# Interface changes in a minibinder against an NlpC/P60 protein

Target, an NlpC/P60 domain-containing protein from Alphaproteobacteria: MRREIVKRARAWLGTPYLAGASQRGVATDCAGLIEGLARELNLACPSRSCLSGGLLEAVQSVLLAGEHPFAGDVILLAQTPGGEPVHAGLMVSPDRFIHAHWTAGVVENRYGRWFQARTCGVFIWPETPQSTTPVLQEI

Starting design, a 72-residue helical minibinder: SFEEMVKEMEEVIEKKMKFVKKNNADTSQFRSIGADMIDYIDDGDADKLLESFEKFLSAFQKAVKEVIKKKQ

Predicted complex (target, then binder):
Amino acid sequence: MRREIVKRARAWLGTPYLAGASQRGVATDCAGLIEGLARELNLACPSRSCLSGGLLEAVQSVLLAGEHPFAGDVILLAQTPGGEPVHAGLMVSPDRFIHAHWTAGVVENRYGRWFQARTCGVFIWPETPQSTTPVLQEI
Amino acid sequence: SFEEMVKEMEEVIEKKMKFVKKNNADTSQFRSIGADMIDYIDDGDADKLLESFEKFLSAFQKAVKEVIKKKQ
């Protein structure tokens, strides 16, 4: 499932930025990218509110909190370290993420020190297997 | 500071991108420039960020010329 999420996210690359939109290859914003992936893959879908102050609440209501970003996870980003979430992205590896940027559109960028410091949370799709150590083999 | 530089540059870029979009100019040339700027911000590389900002302004000037040419 995580590989399918990453593969689908890469199909959105090059989609132009437009606030309130969620159409692969046509137009999207940061929330619209996450909503569009959820819709296309039949995943738990966060709120349709784009760039609103409710982005964190929407993601928290349907996704599971995580500690470390793995491929396929959603990250929320602030403008400053410790700030309010204003942006969202999708992890494609530990070091890279895809997001809809208002200048570049949907692009894949390094997830380095600047973005790590501004990460408000990591969120896991309920439909993805949890990464666990082998010691936790049974319920 | 680097953070102040980033903030000022983003404000300029946002305003100019609004002009580009309002006038239906082609935005494809900004895609790679924007992607590079984001990576240079993450690197904290002020010199490369400034170089990419110059590329942005050059691309914007080309877009403005195309808009003016079409209105003639």

The site on the target includes a loop carrying W102, T103 and A104, strand residues H101, N109 and R110, and a helix carrying R113, W114, F115 and R118. Binder helix 1 lies against W114 and W102, helix 2 crosses the strands to reach the start of the target helix, and helix 3 touches T103.

All structures and binding outcomes here are computed predictions, not assay results. Each candidate is built on and compared with the baseline, the best design up to that point.

## I41Q

Binder I41, in helix 2, rests against target W114. What happens to predicted binding with I41Q is that it goes down. The candidate has no reliable modelled pose, so its contacts are unknown. A polar amide is probably a poorer partner for the indole ring than a compact hydrocarbon. The baseline keeps I41.

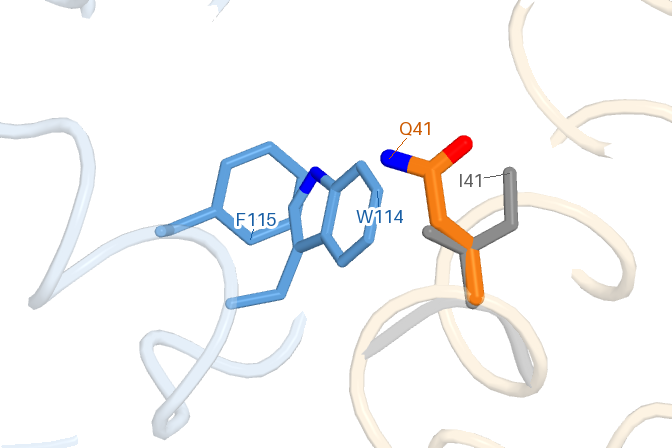
Binder change I41Q beside target W114 and F115, with the old side chain in gray, the new one in orange and target residues in blue. These views use one predicted model apiece and draw its polar contacts as dashes; some don't hold up in repeat predictions, and the text doesn't count them.

## F30H/D39Y

In binder helix 2, F30 grazes target T103, while D39 hydrogen-bonds to target N109 and the backbone of R110. If we introduce F30H/D39Y, what we see is looser predicted binding. The binder cannot be placed with confidence. A bulky tyrosine may be unable to reproduce the short aspartate's hydrogen bonds, but the histidine could also contribute. Neither change is kept.

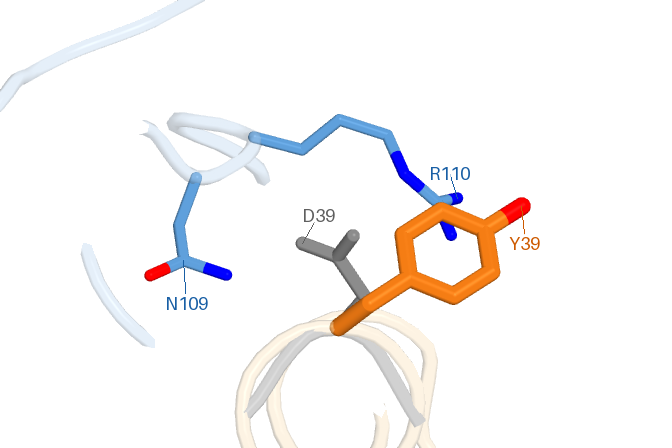
Binder change D39Y, overlaid on the earlier design's pose, with target N109 and R110.

## K7L/R31Q

Binder K7, in helix 1, has no consistent target contact, and R31, in helix 2, lies against target G14 and A104. The model says K7L/R31Q strengthens the interface. L7 now meets target Q79, and Q31 retains the contact with A104. The added packing may help, as may shedding positive charge near an arginine-rich site, but neither change is tested alone. Both enter the baseline.

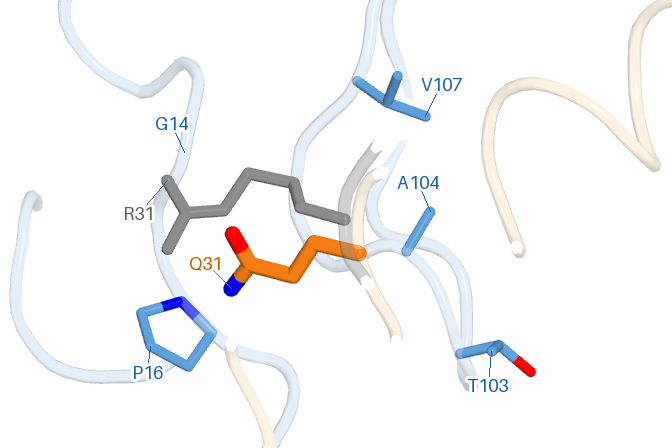
Binder change R31Q with target G14, P16, T103, A104 and V107.

## I38L

Binder I38, in helix 2, nestles against target H101, N109 and F115. With I38L, predicted binding stays put. Leucine still reaches H101 and N109 but no longer packs against F115. The position seems to tolerate different branching in a hydrophobic side chain of the same size. The baseline keeps I38.

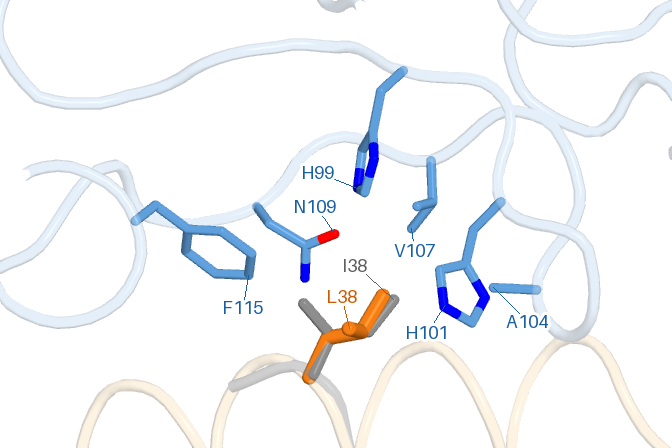
Binder change I38L among target H99, H101, A104, V107, N109 and F115.

## K22E

Binder K22, in helix 1, makes no lasting contact with the target. If we introduce K22E, we see steady binding in the prediction. The glutamate does not engage the target either, which probably explains why reversing the charge matters so little. The change is not carried forward.

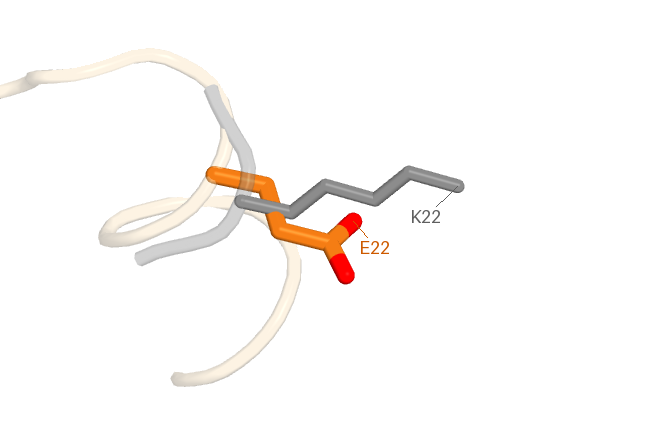
Binder change K22E, with no target residue near enough to draw.

## K21Q

Binder K21, in helix 1, hydrogen-bonds to the backbone of target W102. The model says K21Q makes the interface stronger. Q21 bonds instead to the backbone of target Y17, and binder Q31 gains a hydrogen bond to the backbone of target G14. A neutral amide can both donate and accept hydrogen bonds, and it may suit this neighboring loop better than lysine suits its old partner. K21Q joins the baseline.

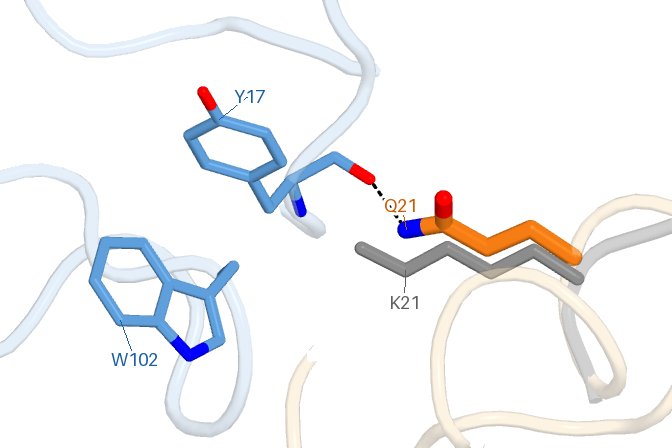
Binder change K21Q with target Y17 and W102.

## F30L

In the current baseline, binder F30 in helix 2 sits against target T103. What happens to computed binding with F30L is that it drops. Leucine only brushes T103, although binder I13 and M17 now pack there. Binder Q31 and D42 lose their hydrogen bonds to the backbones of target G14 and R113, respectively. The larger aromatic ring may help set how helix 2 sits along the site. F30 stays.

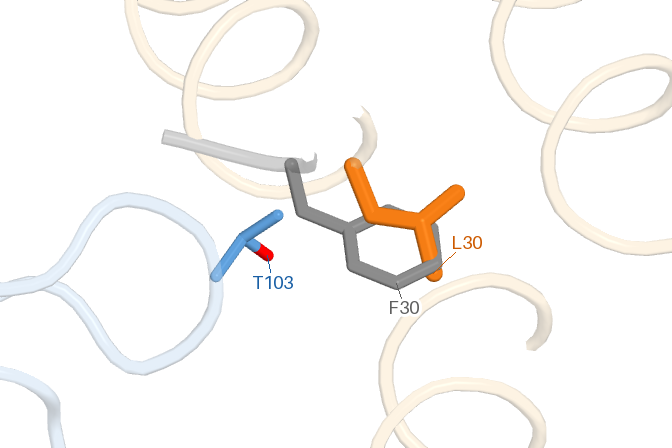
Binder change F30L beside target T103.

## D42A

Binder D42, in helix 2, forms a salt bridge with target R110, hydrogen-bonds to the backbones of G112, R113 and W114, and packs against G112, W114 and F115. If we introduce D42A, the predicted result is looser binding. Alanine retains only the F115 contact, and new packing of binder I38 against target H99 and binder D39 against R110 does not compensate. The carboxylate probably caps the exposed backbone NH groups at the start of the target helix, which a methyl group cannot do. The baseline keeps D42.

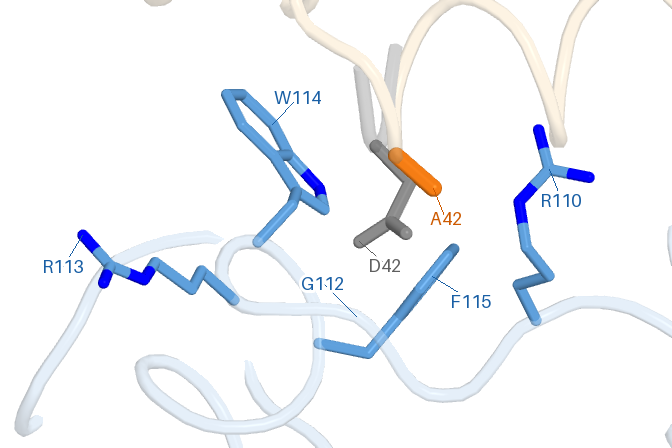
Binder change D42A with target R110, G112, R113, W114 and F115.

## E3Y/Q21N

In binder helix 1, E3 lies against target W114 and forms a salt bridge with R118, while Q21 bonds to the backbone of target Y17. The model says E3Y/Q21N weakens the interface. Y3 touches target T80 instead, N21 only skims target Y17 and L18, and binder M17 gains contact with T103. The lost charge pair, the shorter amide or both could be responsible. Neither change is kept.

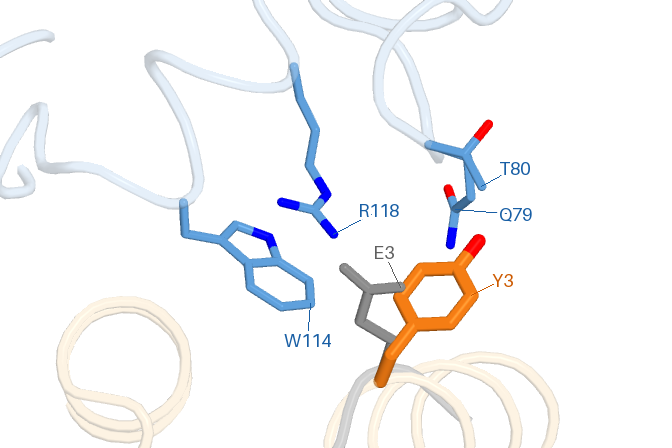
Binder change E3Y with target Q79, T80, W114 and R118.

## I41F

This candidate puts an aromatic ring in place of binder I41, the helix 2 residue leaning on target W114. With I41F, predicted binding goes down sharply. No trustworthy pose emerges to show why, though the ring may be too large for the space. Together with I41Q, this suggests that the position needs both hydrophobicity and modest size. I41 stays.

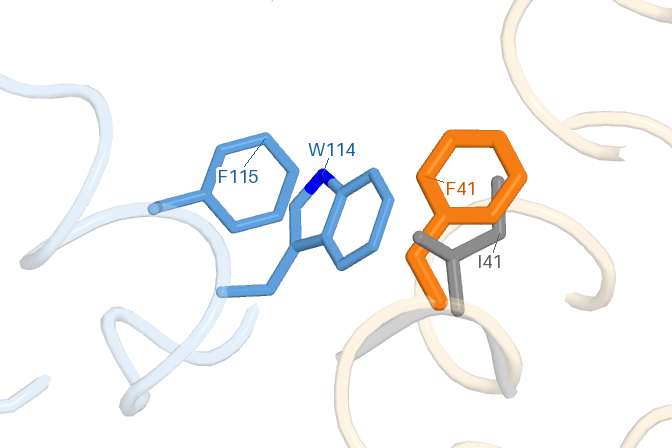
Binder change I41F beside target W114 and F115.

## G34K/D42E

In binder helix 2, G34 lightly touches target T103 and A104, while D42 engages target R110 and the backbone from G112 to W114. If we introduce G34K/D42E, we see much looser predicted binding. The placement of the binder is too uncertain to read contacts from. Lysine may crowd the loop where glycine leaves room, but this candidate alone cannot separate the two changes. The baseline is unchanged.

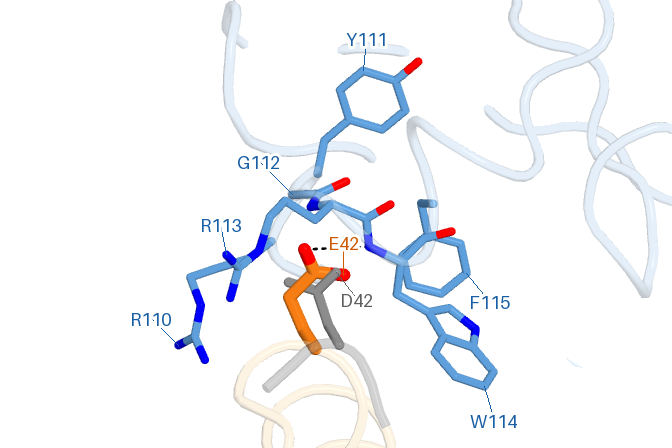
Binder change D42E with target R110, Y111, G112, R113, W114 and F115.

## I13Q

Binder I13, in helix 1, makes only glancing contact with target T103. The model says I13Q greatly strengthens the interface. Q13 hydrogen-bonds to T103. One helical turn away, binder E10 gains hydrogen bonds to target H101 and W102, including one from its own backbone to W102. The amide probably gives the threonine a polar partner and lets this stretch of helix settle against the loop. I13Q joins the baseline.

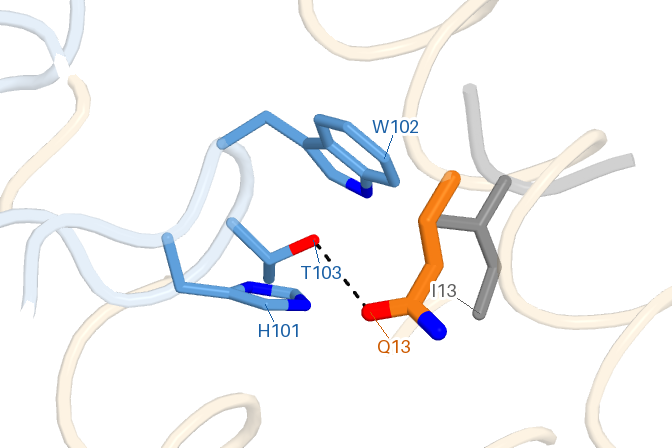
Binder change I13Q with target H101, W102 and T103.

## E14I/F56L

Binder E14, in helix 1, rests on target W102, and F56, in helix 3, rests on target T103. What happens to modelled binding with E14I/F56L is that it falls. Both new side chains keep those partners, and binder K18 also meets W102, but binder E10 loses its packing and hydrogen bonds with W102. That loss is a plausible cause, though it cannot be assigned to either change. Both are dropped.

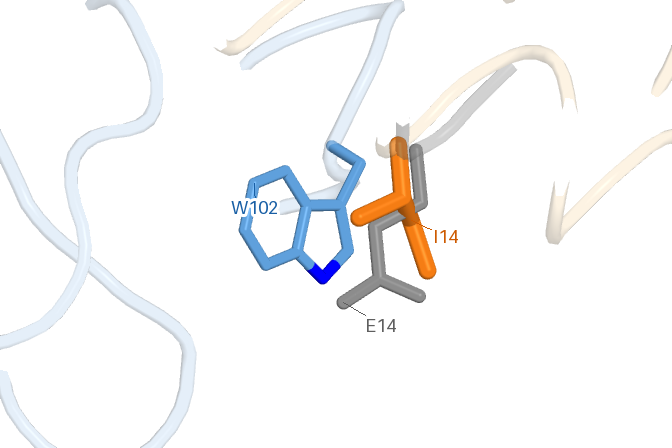
Binder change E14I beside target W102.

## D42E

Here binder D42, which pairs with target R110 and bonds to the backbone from G112 to W114, changes on its own. If we introduce D42E, we can expect steady binding. Glutamate preserves the backbone hydrogen bonds and touches R110 without the salt bridge. Set beside D42A, this suggests that a carboxylate capping the target helix matters more than the charge pair. It also points to G34K as the likely problem in G34K/D42E, although the baseline has since changed. D42 stays.

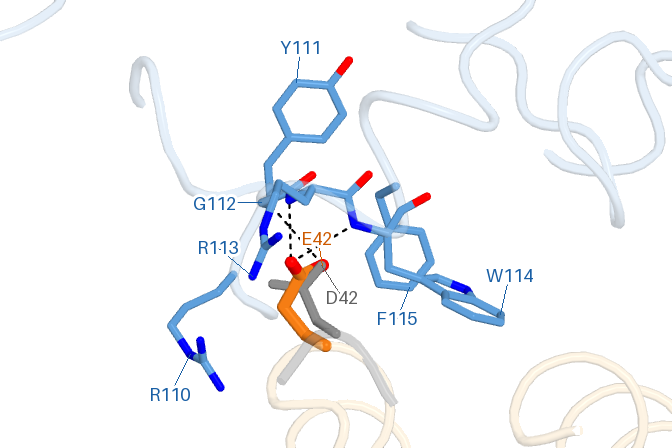
Binder change D42E alongside target residues R110 through F115.

## M17Q

Binder M17, in helix 1, lies across target W102 and T103. The model says M17Q leaves the interface weaker. Q17 touches W102 and target Y17 and bonds to the Y17 backbone, while binder Q21 loses that bond and meets target L18. Binder Q13 and K16 gain contacts with W102, but E10 loses its packing and backbone hydrogen bond there. Methionine's flexible, nonpolar chain may support a better fit to the loop than these rearranged contacts do. The baseline keeps M17.

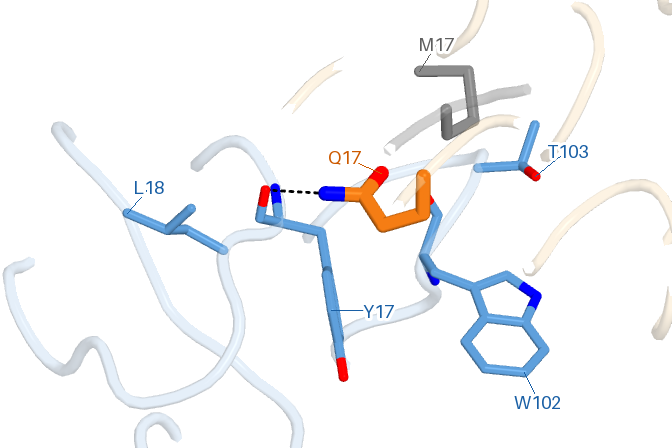
Binder change M17Q with target Y17, L18, W102 and T103.

## Q13S

Binder Q13, in helix 1, hydrogen-bonds to target T103. With Q13S, predicted binding goes down. Serine bonds to target W102 instead. Polarity alone therefore seems insufficient, and glutamine's longer reach to T103 probably matters. Q13 stays.

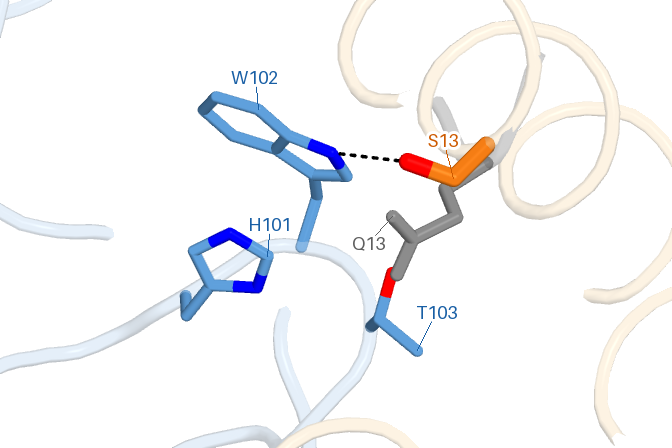
Binder change Q13S with target H101, W102 and T103.

## K7L/I13Q/K21Q/R31Q

The best design overall carries K7L/I13Q/K21Q/R31Q. It is predicted to bind far better than the starting design, and its interface is modelled with confidence.

Final sequence: SFEEMVLEMEEVQEKKMKFVQKNNADTSQFQSIGADMIDYIDDGDADKLLESFEKFLSAFQKAVKEVIKKKQ

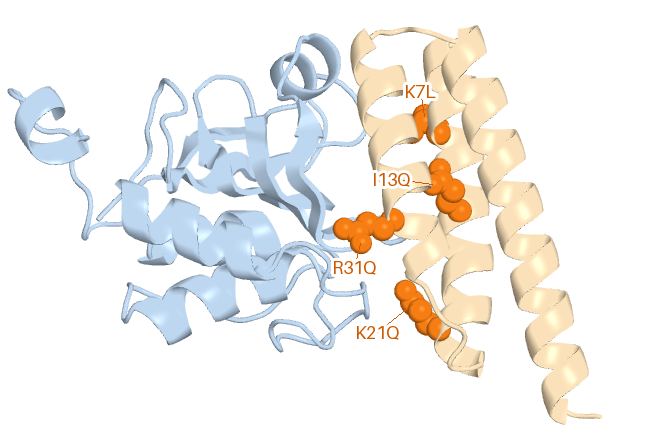
The whole final complex, with the target in pale blue, the binder in pale orange and side chains that differ from the start as orange spheres.

## What the target wants from a binder

At the target helix, the predictions favor a carboxylate at binder position 42, either aspartate or glutamate, and a compact hydrophobic isoleucine at 41 against W114. Position 38 accepts isoleucine or leucine. Binder F2, E3 and V6 also surround W114, E3 and D43 pair with target R118 and R110, and A35 and D39 hydrogen-bond to target N109, though none of these is tested alone.

At the target's W102 and T103 loop, the predictions favor a long polar glutamine at binder position 13, accompanied by the hydrogen bonds of E10, with nonpolar methionine at 17 and aromatic phenylalanine at 30. Glutamine at 21 reaches the backbone of target Y17, and binder L7 and Q31 are favored as a pair.

The predictions argue against glutamine or a bulky phenylalanine at 41, alanine at 42, serine or isoleucine at 13, glutamine at 17, leucine at 30 and, less directly, lysine in place of G34. F30H/D39Y, E3Y/Q21N and E14I/F56L are disfavored as pairs, with each change's share unresolved.